# An antibody Fv against a DUF2314 domain-containing protein

The target is a DUF2314 domain-containing protein from Variovorax paradoxus.

Target sequence: MHFELDDGEALHEEAPETFYIPPREQRANLQPGQLAKLVFRIEHDETVDVERMWVIVEEVTATGYVGSLNSQPVSTDELQIGALVPFGPEHIIQIYDDE

Starting Fv, numbered sequentially along each chain: VH: QVQLQQSGPGLVKPSQTLSLTCAISGDSVNSEYTSWNWIRQSPSRGLEWLGRIYYSGKWYNDYALSVKSRITINPDTSKNQFSLQLNSVTPEDTAVYYCARRHLLETGTTMIWGQGTLVTVSS VL: DIQMTQSPSSLSASVGDRVTITCRASQTIGYALAWYQQKPGKAPKLLIYAAINLESGVPSRFSGSGSGTDFTLTISSLQPEDFATYYCQQQIRSRTFGQGTKVEIK

Every structure and outcome here is computed, and none is measured.

## Light-chain CDR3 and the contacts with target Glu58 and Glu59

In the first step, leucine in place of light-chain Ile92 likely makes the Fv a much tighter binder. Isoleucine rests against target Gly33, while leucine, which branches farther from the backbone, also reaches target Ile56. That added nonpolar packing seems to outweigh the loss of a salt bridge between light-chain Arg93 and target Asp98. This variant becomes the template, the best design so far and the basis for the next step.

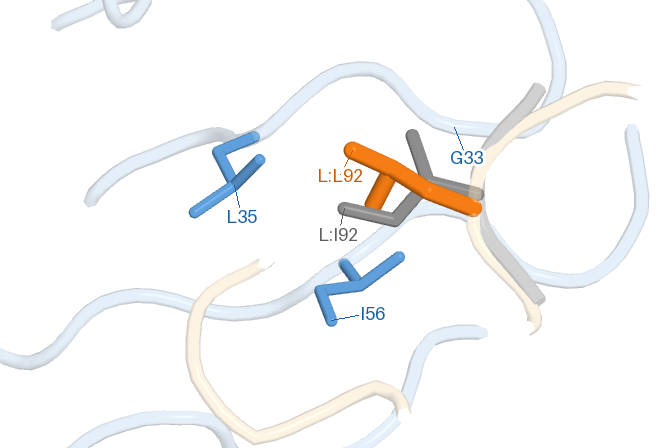
Leucine in place of light-chain Ile92 near target Gly33, Leu35 and Ile56, with the old side chain gray, the new one orange and the target blue. Dashes in these pictures mark polar contacts in a single prediction; the discussion ignores those that don't recur across predictions.

With arginine in place of heavy-chain Ser56 and alanine in place of heavy-chain Arg102, predicted affinity falls far below the template's. Arg56 still touches target Thr61 and pairs with target Glu59, but loses serine's backbone hydrogen bond to target Ala62. Alanine cannot keep Arg102's salt bridge to target Glu58. The new charge pair apparently fails to make up for these losses, and the template stays.

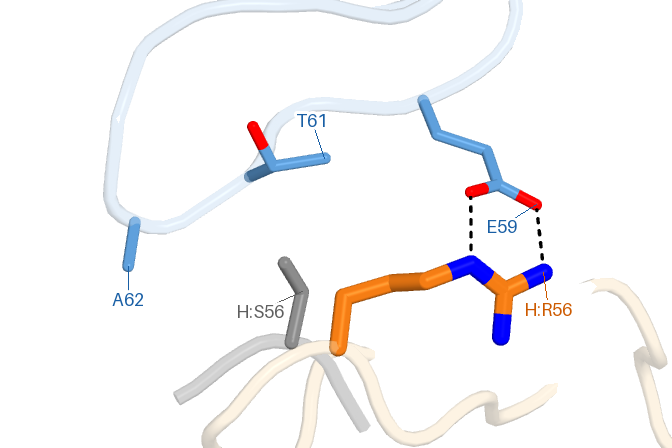
Arginine in place of heavy-chain Ser56, with target Glu59, Thr61 and Ala62.

## The light chain's framework and CDR1, and neighboring loops

With threonine in place of light-chain Tyr49 and serine in place of light-chain Arg93, the modelled hold on the target loosens greatly, and no reliable pose emerges. In the template, framework Tyr49 has no consistent contact and Arg93 only grazes target Pro32 and Gly33, so direct contacts do not explain the drop. Neither mutation is kept.

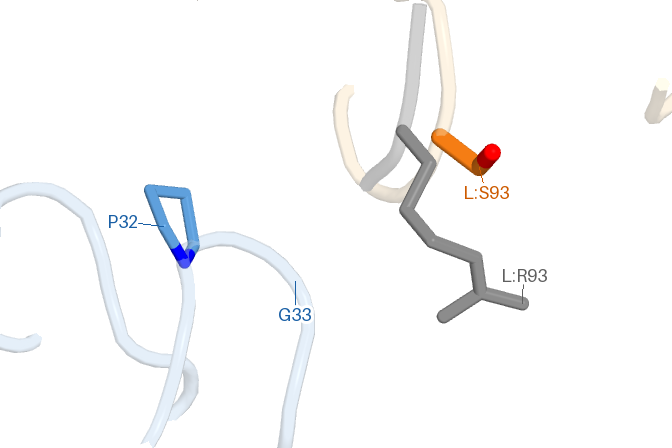
Serine in place of light-chain Arg93, with target Pro32 and Gly33.

If asparagine goes in place of heavy-chain Gly57 and leucine in place of light-chain Tyr31, binding is expected to weaken sharply. Gly57 merely brushes target Ala62, whereas Tyr31 lies against target Asn70 and Ile81 and hydrogen-bonds to Asn70 through its backbone. Losing the ring is a plausible cause, but the variant's pose is uncertain and the mutations come together. The template stands.

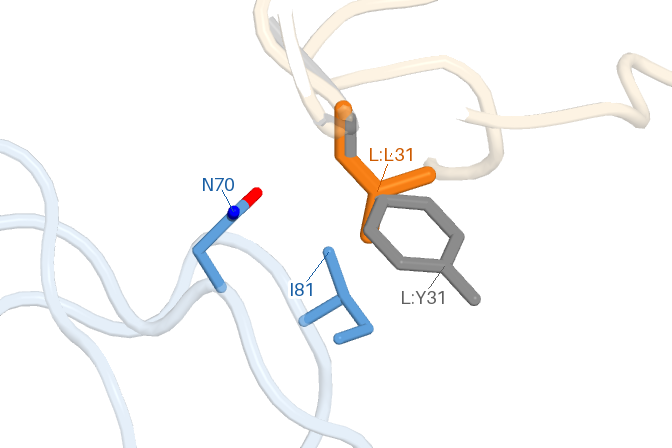
Leucine in place of light-chain Tyr31, laid onto the template's pose, with target Asn70 and Ile81.

## Heavy-chain CDR2

Consider histidine in place of heavy-chain Tyr54 and leucine in place of heavy-chain Gly57. Predicted affinity is greatly lowered. Histidine keeps the contact with target Glu59 and the hydrogen bond to the backbone of target Val60, but the smaller ring no longer packs against Val60. Leucine meets target Ala62, while heavy-chain Ser56 loses its backbone bond there. The loop may sit less snugly, and both mutations are dropped.

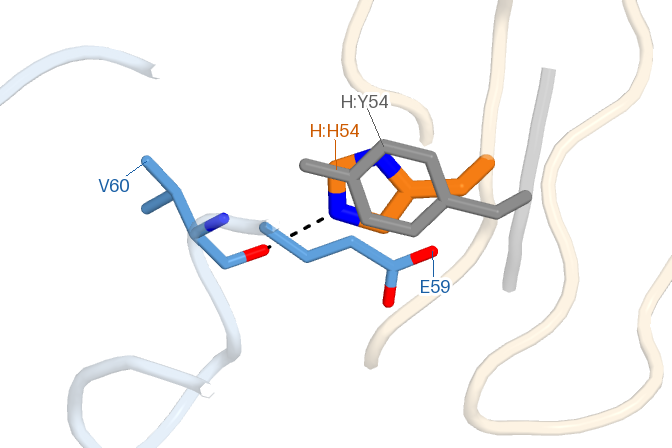
Histidine in place of heavy-chain Tyr54, with target Glu59 and Val60.

## Light-chain CDR1 and CDR2

Phenylalanine in place of light-chain Tyr31, with proline in place of light-chain Ala32, likely makes a much looser binder. Phenylalanine preserves tyrosine's contacts, and proline presses on target Ile56, which alanine hardly reaches. However, light-chain Ile52 leaves target Ile81, and heavy-chain Tyr60 loses a hydrogen bond to target Thr61. Proline may strain the loop, or the tyrosine hydroxyl may matter in ways the contacts miss. The template is unchanged.

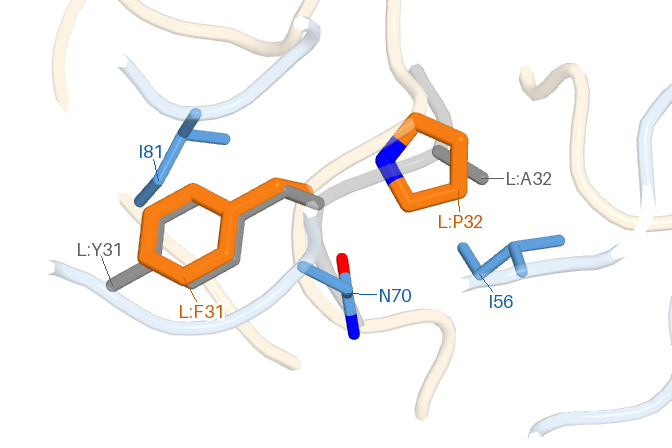
Phenylalanine in place of light-chain Tyr31 and proline in place of light-chain Ala32, with target Ile56, Asn70 and Ile81.

For the variant with glutamine in place of light-chain Gly30 and serine in place of light-chain Asn53, computed affinity falls steeply. Glycine only skims target Asn70, while glutamine reaches target Leu35, and serine keeps asparagine's hydrogen bond to the backbone of target Ile81. Heavy-chain Ser56 loses its bond to target Ala62, but other contacts appear, leaving no clear explanation. The pair is set aside.

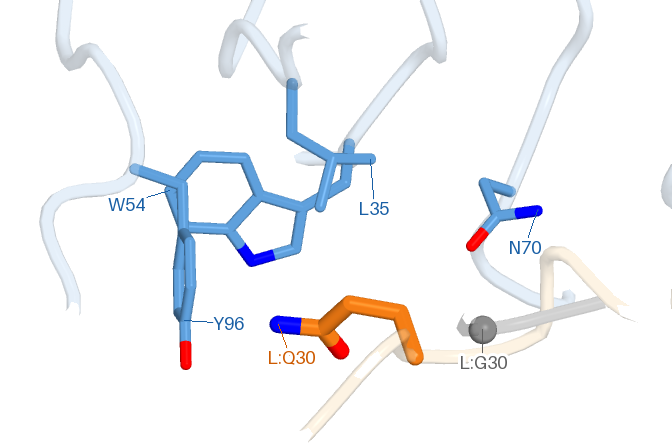
Glutamine in place of light-chain Gly30, with target Leu35, Trp54, Asn70 and Tyr96.

## Around target Val66, Ile81 and Leu84

With phenylalanine in place of heavy-chain Tyr33 and tyrosine in place of heavy-chain Gly57, the predicted hold is essentially unchanged. Phe33 keeps target Val66 but loses target Leu84. Tyr57 covers target Thr61 and Ala62, and heavy-chain Ser56 trades those residues for a hydrogen bond to the backbone of target Val60. Gains and losses seem to cancel, so the template remains.

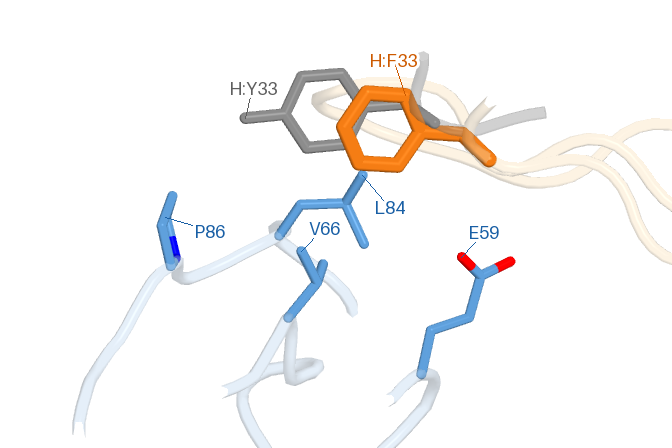
Phenylalanine in place of heavy-chain Tyr33, with target Glu59, Val66, Leu84 and Pro86.

If isoleucine alone goes in place of light-chain Tyr31, binding is predicted to weaken greatly, and the Fv cannot be placed with confidence. Together with the leucine variant, this suggests that a branched aliphatic side chain cannot stand in for the flat ring against target Asn70 and Ile81. Tyrosine stays.

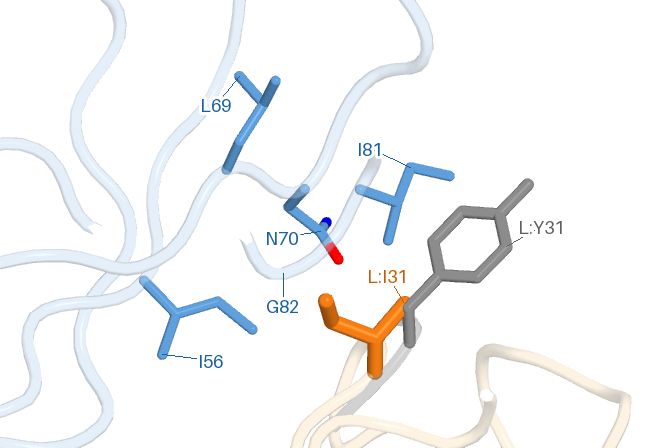
Isoleucine in place of light-chain Tyr31, with target Ile56, Leu69, Asn70, Ile81 and Gly82.

Consider tyrosine in place of heavy-chain Leu104, in CDR3. Expected affinity is sharply lowered, with no dependable pose. Leucine fits against target Glu59 and Leu84, where a longer, rigid ring with a polar tip may lack room. Leucine is retained.

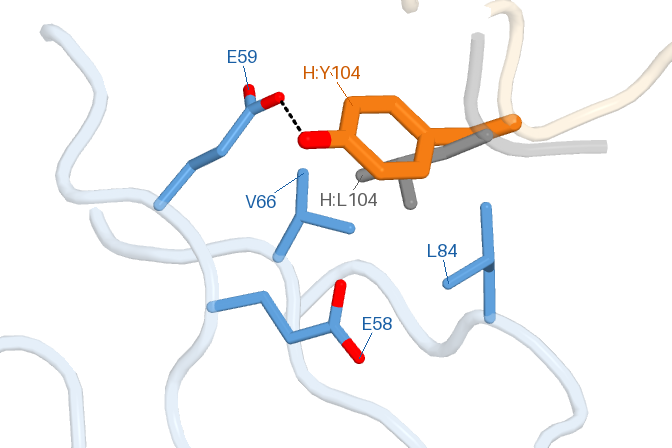
Tyrosine in place of heavy-chain Leu104, with target Glu58, Glu59, Val66 and Leu84.

## Heavy-chain CDR2 and CDR3, and the light-chain loops

Alanine in place of heavy-chain Ser56, with phenylalanine in place of both heavy-chain Tyr60 and light-chain Tyr49, likely leaves binding neither tighter nor looser. Each mutation removes a hydroxyl. Ala56 keeps serine's contacts, and Phe49 still has no lasting partner. Phe60 packs against target Val60 and Thr61 but loses the hydrogen bonds to the backbone of target Thr61 and Ala62. These hydroxyls appear dispensable here, though the template is not replaced.

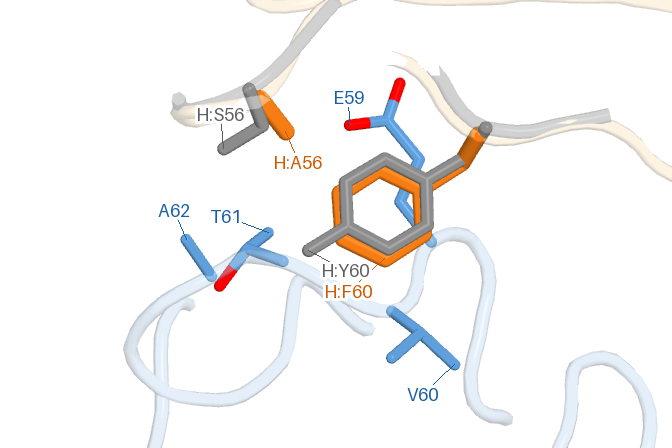
Phenylalanine in place of heavy-chain Tyr60 and alanine in place of heavy-chain Ser56, with target Glu59, Val60, Thr61 and Ala62.

With isoleucine in place of heavy-chain Glu106 and phenylalanine in place of light-chain Gly30, predicted affinity rises. Phenylalanine settles against target Leu35 and Tyr96, a hydrophobic patch that glycine cannot reach. Isoleucine gives up glutamate's backbone bond to target Leu84 and makes only faint contact, but it removes a negative charge facing an acidic target. Either mutation could help, and both enter the template.

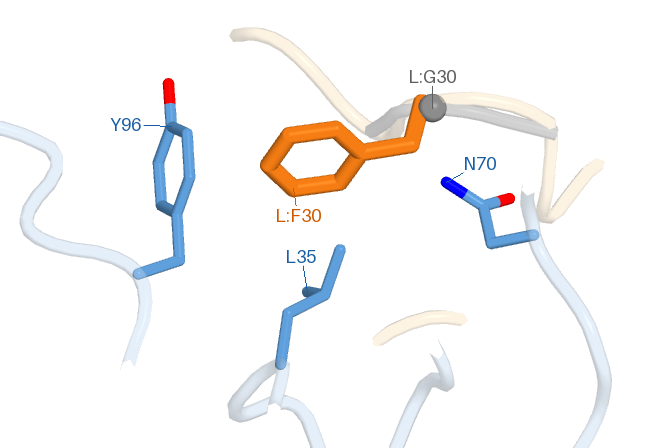
Phenylalanine in place of light-chain Gly30, with target Leu35, Asn70 and Tyr96.

With lysine in place of Arg52, isoleucine in place of Ser56 and tryptophan in place of Leu105, all heavy-chain mutations, the modelled hold loosens. Lysine keeps the hydrogen bond to the backbone of target Glu58 and adds a salt bridge to target Glu59. Ile56 still meets target Thr61, and Trp105 retains the backbone bond to target Leu84. The contacts do not account for the decline, and none of these is adopted.

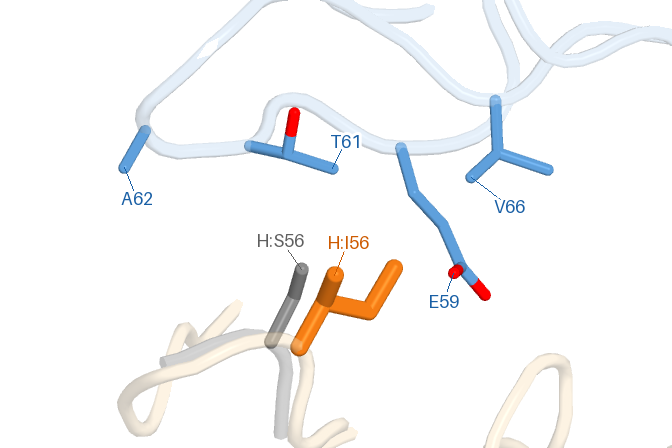
Isoleucine in place of heavy-chain Ser56, with target Glu59, Thr61, Ala62 and Val66.

If proline goes in place of heavy-chain Tyr54, isoleucine in place of heavy-chain Tyr60 and proline in place of light-chain Ala50, binding is expected to weaken severely, with no trustworthy pose. The tyrosines line target Glu59 through Ala62, and Ala50 touches target Ile81. Removing both rings while constraining both CDR2 backbones may disrupt the fit. The template stays.

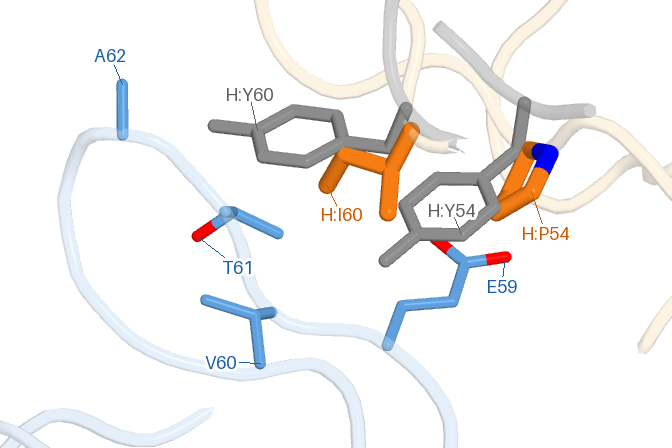
Isoleucine in place of heavy-chain Tyr60 and proline in place of heavy-chain Tyr54, laid onto the template's pose, with target Glu59, Val60, Thr61 and Ala62.

Consider serine in place of heavy-chain Tyr60, proline in place of heavy-chain Ile106 and tyrosine in place of light-chain Arg95. Predicted affinity is raised. Serine abandons tyrosine's contacts with target Val60 through Ala62, proline only grazes the target, and Tyr95 gives up a salt bridge to target Glu58. Yet hydrogen bonds appear from heavy-chain Thr34, Ser56 and Thr109 to target Glu59, Val60 and Gly82, respectively. The heavy chain may seat better, though no single mutation can be credited. All three join the template.

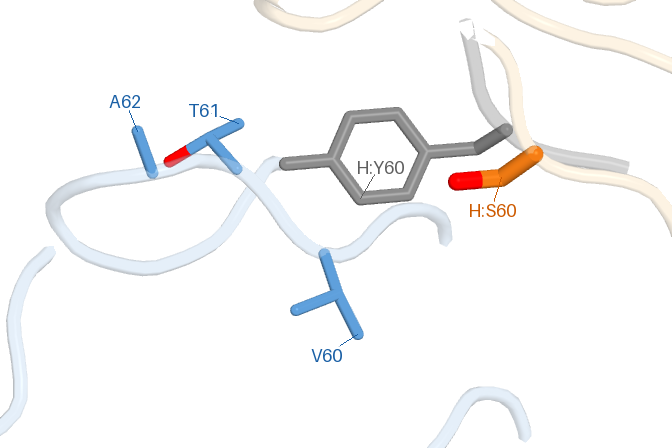
Serine in place of heavy-chain Tyr60, with target Val60, Thr61 and Ala62.

Asparagine in place of light-chain Phe30 likely makes a looser binder. The small amide only brushes target Leu35 and Asn70 and loses target Tyr96, although light-chain Arg93 gains a hydrogen bond to target Gly33. This lone mutation supports a role for the ring's hydrophobic packing, and phenylalanine stays.

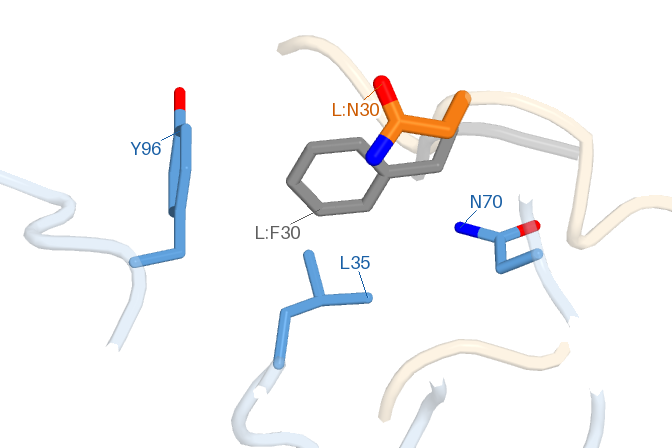
Asparagine in place of light-chain Phe30, with target Leu35, Asn70 and Tyr96.

## The whole interface

The best design carries heavy-chain Ser60 and Pro106 and light-chain Phe30, Leu92 and Tyr95. It has a confidently modelled interface and is predicted to bind far more tightly than the starting Fv.

Its sequence: VH: QVQLQQSGPGLVKPSQTLSLTCAISGDSVNSEYTSWNWIRQSPSRGLEWLGRIYYSGKWSNDYALSVKSRITINPDTSKNQFSLQLNSVTPEDTAVYYCARRHLLPTGTTMIWGQGTLVTVSS VL: DIQMTQSPSSLSASVGDRVTITCRASQTIFYALAWYQQKPGKAPKLLIYAAINLESGVPSRFSGSGSGTDFTLTISSLQPEDFATYYCQQQLRSYTFGQGTKVEIK

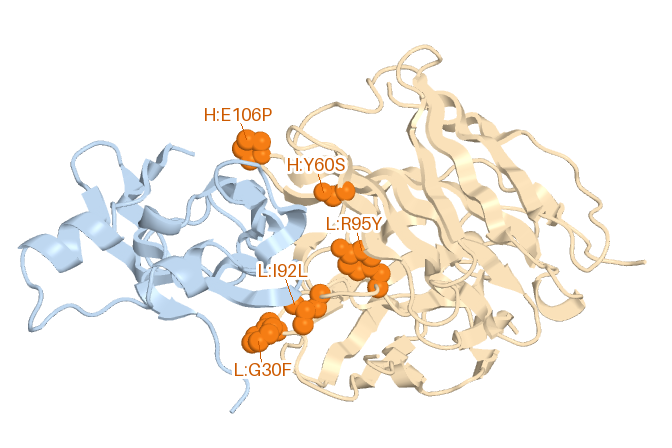
The whole complex, with the target pale blue, the Fv pale orange and side chains that differ from the start as orange spheres.

The predictions favor nonpolar packing from the light chain: leucine at 92 against target Gly33 and Ile56, phenylalanine at 30 over target Leu35 and Tyr96, and tyrosine at 31 against target Asn70 and Ile81. On the heavy chain, they favor leucine at 104 beside target Leu84. The best design also keeps heavy-chain Tyr33 on target Val66, heavy-chain Arg102 paired with target Glu58, and heavy-chain Arg52, Tyr54 and Ser56 bonded to the target backbone at Glu58 and Val60, though none is tested alone.

The predictions disfavor branched aliphatic residues at light-chain 31, a small polar residue at light-chain 30 and tyrosine at heavy-chain 104. Salt bridges are a poor guide: both variants that add one to target Glu59 are predicted to bind less well, while two predicted improvements each give one up.